Biochemist: The target is a MORN repeat variant from Eubacteriales: MPWKKGRIEFDDGSVYPAEILLREDGKVWNTKIYKDGKIINEFNPYDFANKLGKKVEDIYPYKYHID

The starting binder is an antibody Fv: VH: EVQLVESGGGLVQPGGSLRLSCAASGFTFSDYPMNWVRQAPGKGLEWVGEILDEDRDYTTHYAESVKGRFTISRDDSKNSLYLQMNSLKTEDTAVYYCARLKEVLWNNEWIPLGFSPWGQGTTVTVSS VL: DIVMTQTPLSLSVTPGQPASISCKSSQSLVNSFGIIQLNWVLQKPGQSPQRLIYEATDRSSGVPDRFSGSGSGTDFTLKISRVEAEDVGVYYCMQLLESPTFGQGTKLEIK

How does it sit on the target?

Structural biologist: Every structure and binding outcome here is a computer prediction, and none is measured. Antibody residues carry H: or L: for the heavy or light chain, target residues have no prefix, and numbering runs sequentially along each chain.

CDR-H3 lays H:Val104 and H:Trp106 against the helical residues Pro45 and Tyr46, and L:Ile35 and L:Glu55 also meet Tyr46. Glu57 forms a salt bridge with L:Arg51 and lies against H:Leu113 and L:Tyr54. Asp11, in a loop, pairs with H:Lys102 and hydrogen-bonds to H:Tyr32.

Biochemist: The first round changes H:Glu103 to Trp. What happens?

Structural biologist: This CDR-H3 glutamate only grazes Tyr60. Predicted binding is about the same, so the starting design remains the incumbent, our best so far. Tryptophan also just grazes Tyr60, apparently finding little use for its large ring.

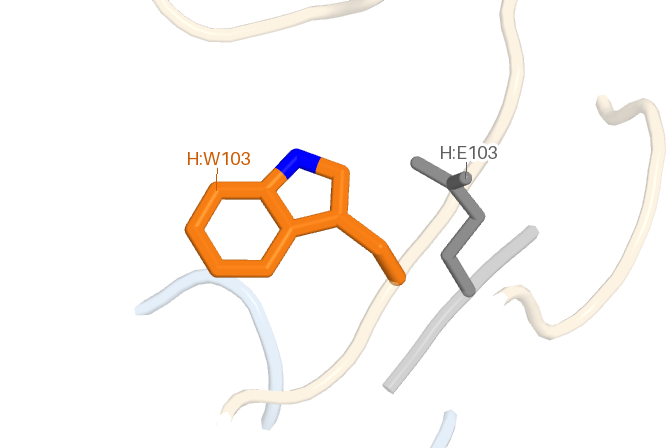
H:Glu103 to Trp, with the old side chain gray and the new one orange; target residues, otherwise blue, are too distant to appear. Only one of the repeated predictions is pictured each time, with dashes for its possible hydrogen bonds; the discussion ignores those that don't recur across predictions.

Biochemist: What about H:Lys102 to Met, H:Trp106 to Tyr and L:Arg59 to Gly together?

Structural biologist: The lysine engages Asp11 and the Glu57 backbone, the tryptophan covers Asn44, Pro45 and Tyr46, and the arginine's backbone hydrogen-bonds to Lys55. The combination is predicted to weaken binding greatly and is dropped. No reliable pose emerges. Losing the charge pair or shrinking the ring could be responsible, but their effects cannot be separated.

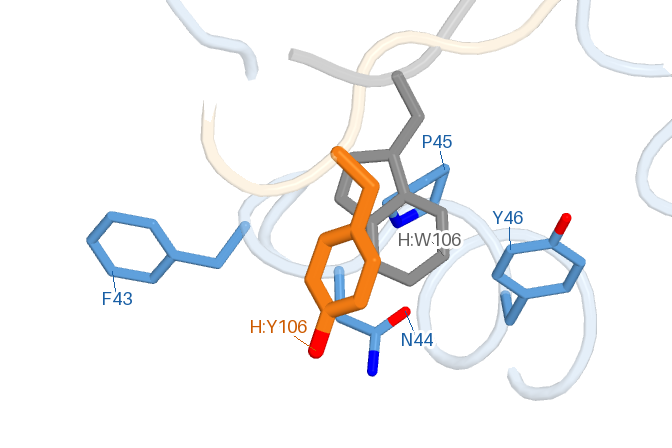
H:Trp106 to Tyr, with target Phe43, Asn44, Pro45 and Tyr46.

Biochemist: And H:Trp106 to Glu alone?

Structural biologist: This replaces the indole resting on Asn44, Pro45 and Tyr46. The variant is expected to be a far weaker binder, so tryptophan stays. The new contacts are uncertain, but a flexible, charged side chain is probably a poor substitute for a broad aromatic face against proline and tyrosine rings.

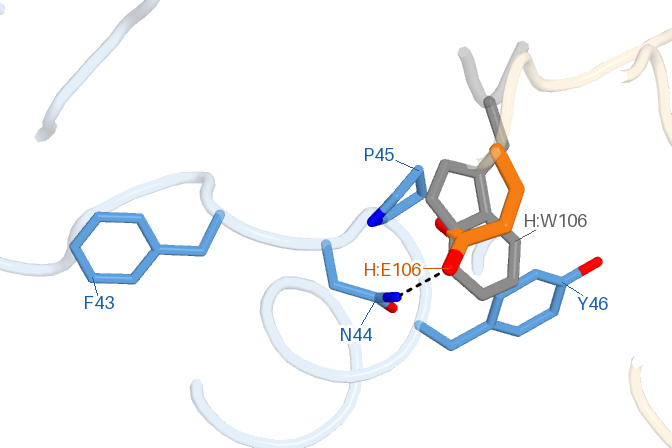
H:Trp106 to Glu, beside target residues Phe43 through Tyr46.

Biochemist: How does H:Trp106 to Asp fare?

Structural biologist: The same packing is at stake. Aspartate is predicted to weaken binding, though less severely, and is not kept. It likewise cannot be placed with confidence, so contacts do not explain the difference between the acids. Both presumably lack the nonpolar surface this patch favors.

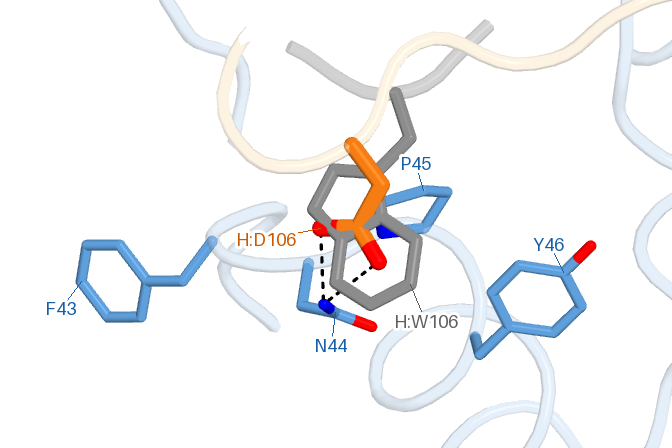
H:Trp106 to Asp, near target Phe43, Asn44, Pro45 and Tyr46.

Biochemist: Next come H:Asp53 to Tyr, H:Leu105 to Ile and L:Asp58 to Thr. What do they do?

Structural biologist: Neither aspartate, in CDR-H2 and CDR-L2 respectively, has a steady target contact, and the CDR-H3 leucine only brushes Pro45. Together the substitutions are predicted to strengthen binding, and all three enter the incumbent.

L:Thr58 now rests against Lys55, and nearby L:Ser61 gains a hydrogen bond to Glu57. H:Ile105 brushes Pro45 and Tyr60, while H:Tyr53 makes no lasting contact. A closer fit of CDR-L2 is one possible reason, but no single substitution can take the credit.

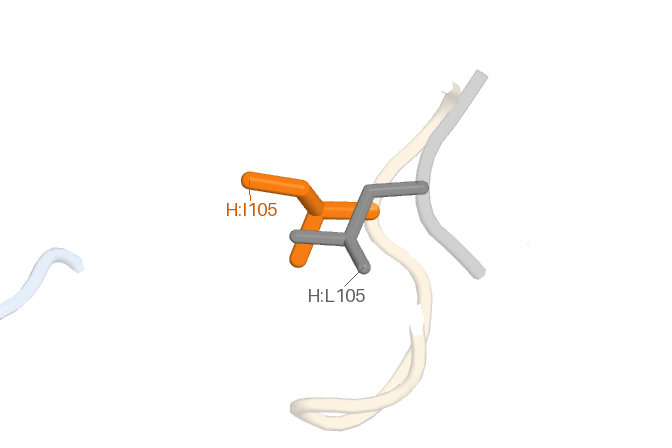
H:Leu105 to Ile, with no target residue near enough to draw.

Biochemist: From there, what about H:Tyr32 to Pro, L:Tyr54 to Arg and L:Ser60 to Arg?

Structural biologist: H:Tyr32 in CDR-H1 hydrogen-bonds to Asp11 and leans on Pro61. The framework residue L:Tyr54 lies against Val56 and Glu57, and L:Ser60 skims Lys55 and Glu57. A weaker binder is expected, and the incumbent stands.

L:Arg54 forms a salt bridge with Glu57, which L:Arg60 merely skims. However, H:Pro32 loses steady contact, H:Val104 leaves Val56, and L:Ser61 no longer bonds to Glu57. Those losses seem to outweigh the new charge pair.

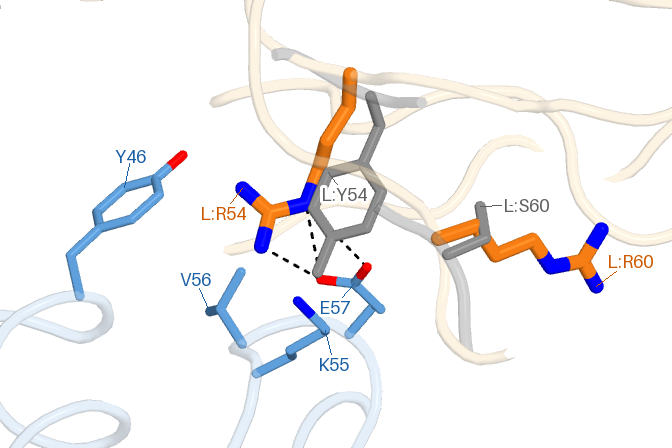
L:Tyr54 to Arg and L:Ser60 to Arg, with target Tyr46, Lys55, Val56 and Glu57.

Biochemist: What does H:Asp31 to Met do?

Structural biologist: This CDR-H1 aspartate has no consistent partner on the target. The substitution is predicted to strengthen binding and is carried forward. Methionine settles against Pro61 and Lys63, probably because its longer, nonpolar side chain suits the proline ring and the hydrocarbon stretch of the lysine.

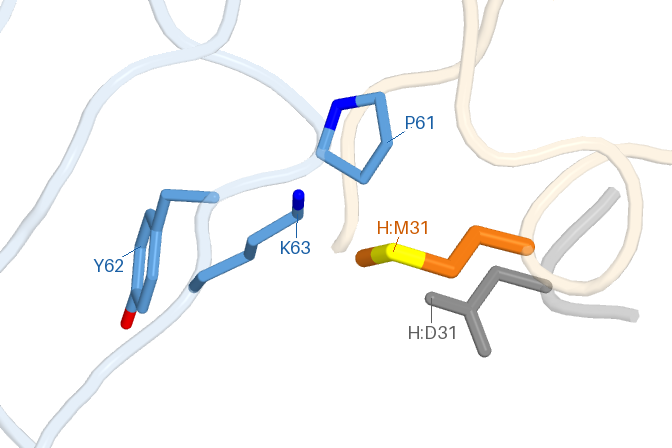
H:Asp31 to Met, with target Pro61, Tyr62 and Lys63.

Biochemist: And H:Tyr32 to Val, L:Glu55 to Leu and L:Ser61 to Asp?

Structural biologist: Each original residue makes hydrogen bonds: the tyrosine to Asp11, the glutamate to Tyr46 and the serine to Glu57. This variant is expected to be a much weaker binder and is set aside.

H:Val32 retains packing with Pro61, as L:Leu55 does with Tyr46, but neither side chain can hydrogen-bond. New salt bridges join L:Asp61 to Lys55 and H:Asp57 to Lys27. Meanwhile H:Lys102 loses its bridge to Asp11, H:Thr28 its hydrogen bond to Lys63, and H:Leu113 its contact with Val56. The interface appears to rearrange, with the new contacts failing to replace the original polar network.

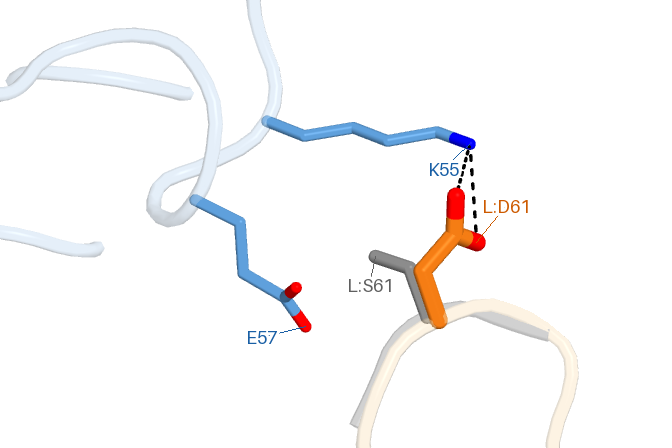
L:Ser61 to Asp, with target Lys55 and Glu57 and the old binder overlaid on the new pose.

Biochemist: What happens with H:Trp106 to Val?

Structural biologist: The tryptophan still spans Asn44, Pro45 and Tyr46. Valine is predicted to weaken binding sharply, leaving the incumbent in place. There is no trustworthy pose to inspect, but nonpolar character alone seems insufficient. Taken with the acids, this suggests that the ring's size and flatness matter.

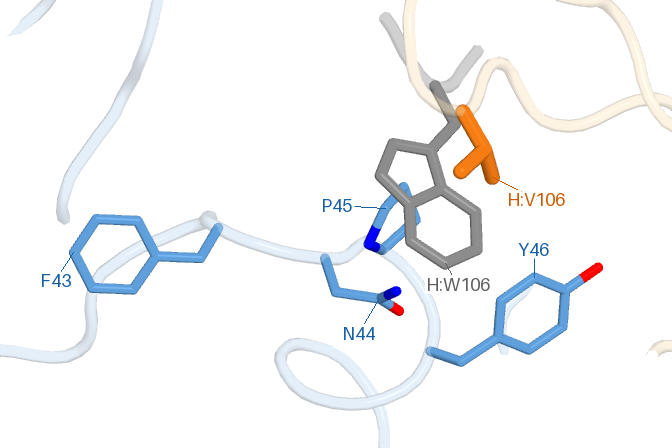
H:Trp106 to Val, alongside target residues Phe43 through Tyr46.

Biochemist: L:Thr58 to Asp restores a starting residue. What follows?

Structural biologist: The threonine lies against Lys55. Binding is predicted to be essentially unchanged, and the incumbent keeps threonine. Aspartate gives up that contact and L:Ser61 loses its bonds to Glu57, while H:Thr28 gains packing with Lys63. Those CDR-L2 contacts therefore look dispensable here, and the earlier joint gain may owe more to the heavy chain substitutions.

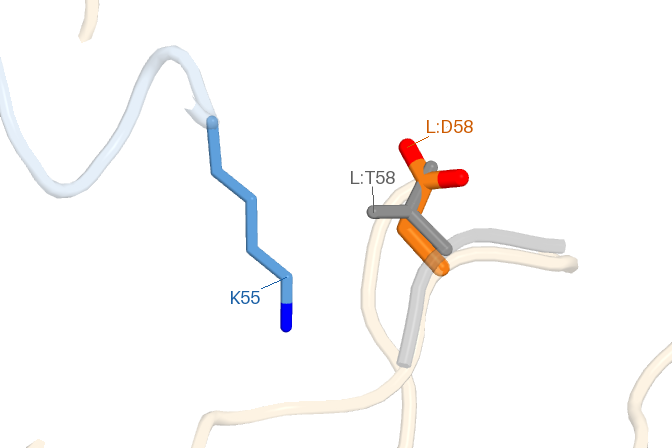
L:Thr58 to Asp, with target Lys55.

Biochemist: How about L:Ser60 to Asn?

Structural biologist: This CDR-L2 serine makes only glancing contact with Lys55 and Glu57. Expected binding stays level, so serine remains. Asparagine touches the same residues just as lightly, and H:Thr28 again gains packing with Lys63. The position is probably too peripheral for a modest polar exchange to matter.

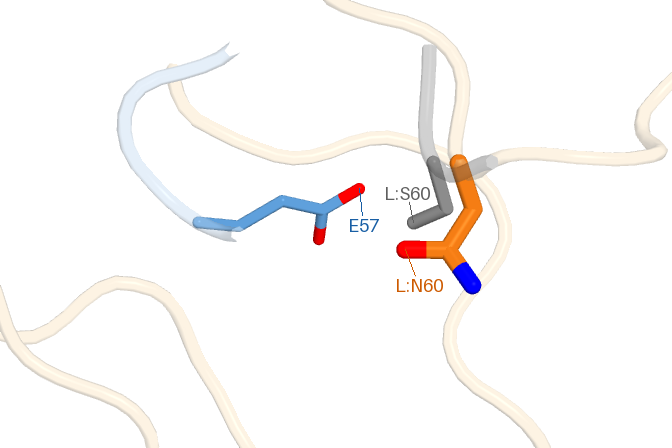
L:Ser60 to Asn, with target Glu57.

Biochemist: And H:Leu113 to Pro?

Structural biologist: The leucine, in CDR-H3, presses against Val56 and Glu57. With proline the design is expected to be a far weaker binder, and it is discarded. Its placement is unresolved. Proline has less reach and restricts the backbone, so it may both remove packing and distort the loop.

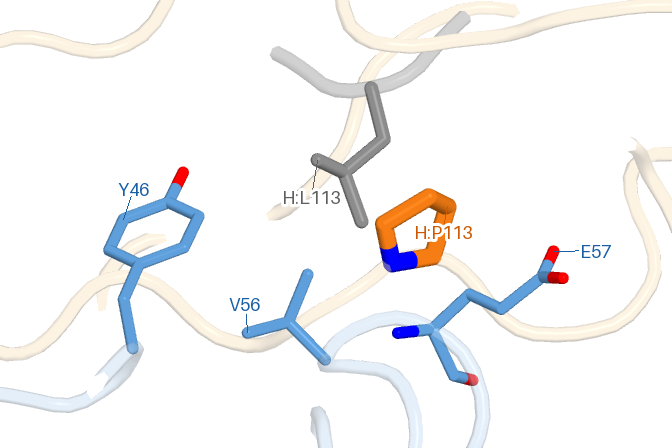
H:Leu113 to Pro, overlaid on the earlier design's pose, with target Tyr46, Val56 and Glu57.

Biochemist: What comes of H:Met31 to Ser, H:Lys102 to Leu and H:Ile105 to Leu?

Structural biologist: The methionine contacts Pro61 and Lys63, and the isoleucine brushes Pro45 and Tyr60. The lysine pairs with Asp11 and hydrogen-bonds to the backbones of Glu57 and Tyr60. This round is predicted to weaken binding greatly, so nothing is kept.

H:Leu102 only grazes Glu57, H:Ser31 retains Pro61 alone, and H:Leu105 behaves much like isoleucine. The H:Thr28 bond to Lys63 and the L:Thr58 contact with Lys55 also disappear. Removing a positive charge from among oxygen atoms is a plausible cause, although the favorable methionine is lost at the same time.

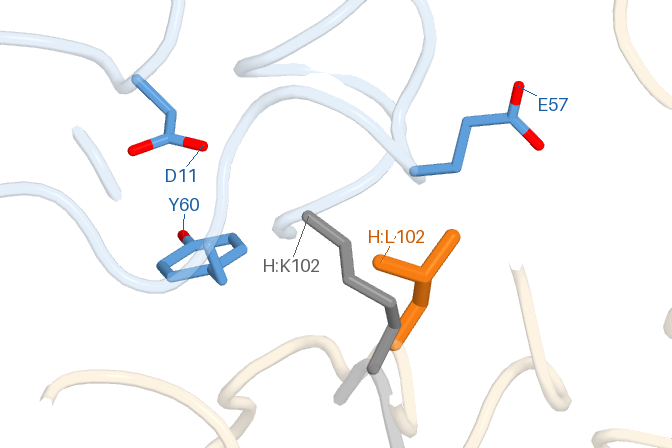
H:Lys102 to Leu, with target Asp11, Glu57 and Tyr60.

Biochemist: What about H:Leu101 to Lys?

Structural biologist: This leucine, at the start of CDR-H3, has no stable contact with the target. The variant is expected to be a stronger binder and becomes the incumbent. Lysine has no stable contact either, so the contacts do not explain the gain. An effect on loop shape or longer-range electrostatics is conceivable.

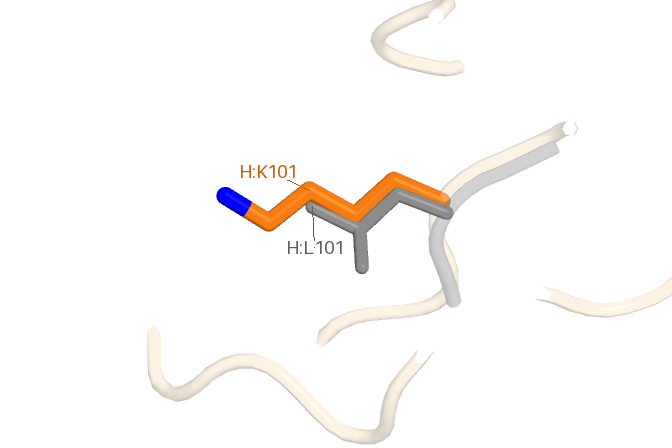
H:Leu101 to Lys, with no target residue close enough to show.

Biochemist: And L:Tyr54 to His?

Structural biologist: The tyrosine sits against Val56 and Glu57. Little change in binding is predicted, and tyrosine is retained. The smaller histidine only skims Glu57, and L:Thr58 leaves Lys55, while H:Ile105 closes onto Tyr60. Either that packing compensates or the tyrosine's contacts contribute little.

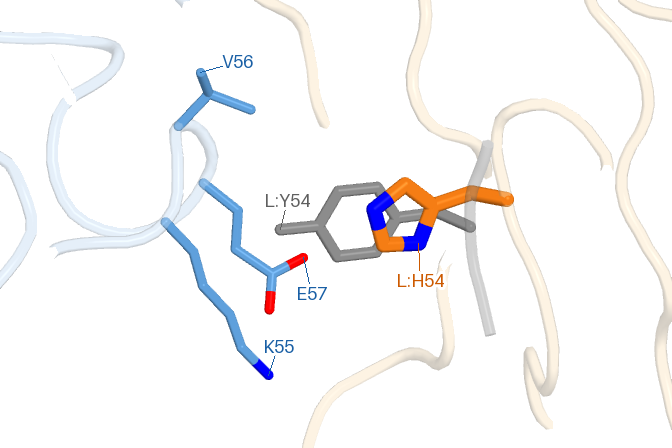
L:Tyr54 to His, with target Lys55, Val56 and Glu57.

Biochemist: Which design comes out best overall?

Structural biologist: It is the incumbent from the H:Leu101 to Lys round: VH: EVQLVESGGGLVQPGGSLRLSCAASGFTFSMYPMNWVRQAPGKGLEWVGEILYEDRDYTTHYAESVKGRFTISRDDSKNSLYLQMNSLKTEDTAVYYCARKKEVIWNNEWIPLGFSPWGQGTTVTVSS VL: DIVMTQTPLSLSVTPGQPASISCKSSQSLVNSFGIIQLNWVLQKPGQSPQRLIYEATTRSSGVPDRFSGSGSGTDFTLKISRVEAEDVGVYYCMQLLESPTFGQGTKLEIK

It also carries H:Asp31 to Met, H:Asp53 to Tyr, H:Leu105 to Ile and L:Asp58 to Thr. It is expected to be a much stronger binder than the start, with moderate confidence in the modelled interface.

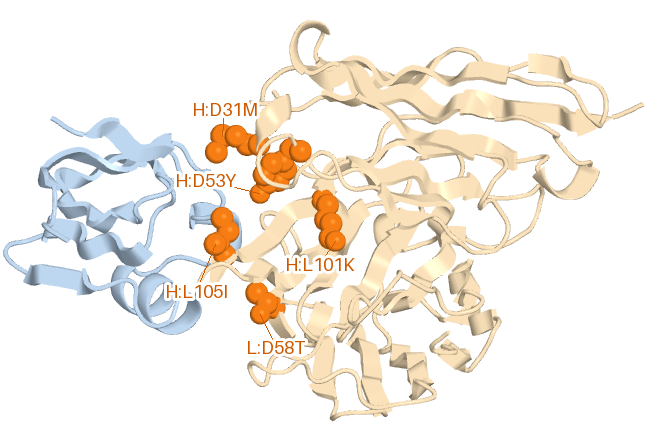
The whole final complex, with the target pale blue, the binder pale orange and side chains that differ from the start as orange spheres.

Biochemist: So what does this target want from a binder?

Structural biologist: The predictions favor the large aromatic H:Trp106 over Asn44, Pro45 and Tyr46, the aliphatic H:Leu113 against Val56 and Glu57, and the long, nonpolar H:Met31 on Pro61 and Lys63. Single substitutions support each of these, as well as H:Lys101, whose role seems indirect.

They also favor keeping the positive H:Lys102 and the hydrogen-bonding H:Tyr32 at Asp11, and L:Glu55 at Tyr46, though that evidence comes from combined substitutions. H:Val104 and L:Ile35 supply nonpolar packing and L:Arg51 pairs with Glu57, but these are never varied. H:Glu103, L:Tyr54, L:Thr58 and L:Ser60 each tolerate the single replacement tried.

The predictions argue against small or acidic residues in place of H:Trp106, proline in place of H:Leu113, and giving up the polar contacts at Asp11 for new salt bridges elsewhere.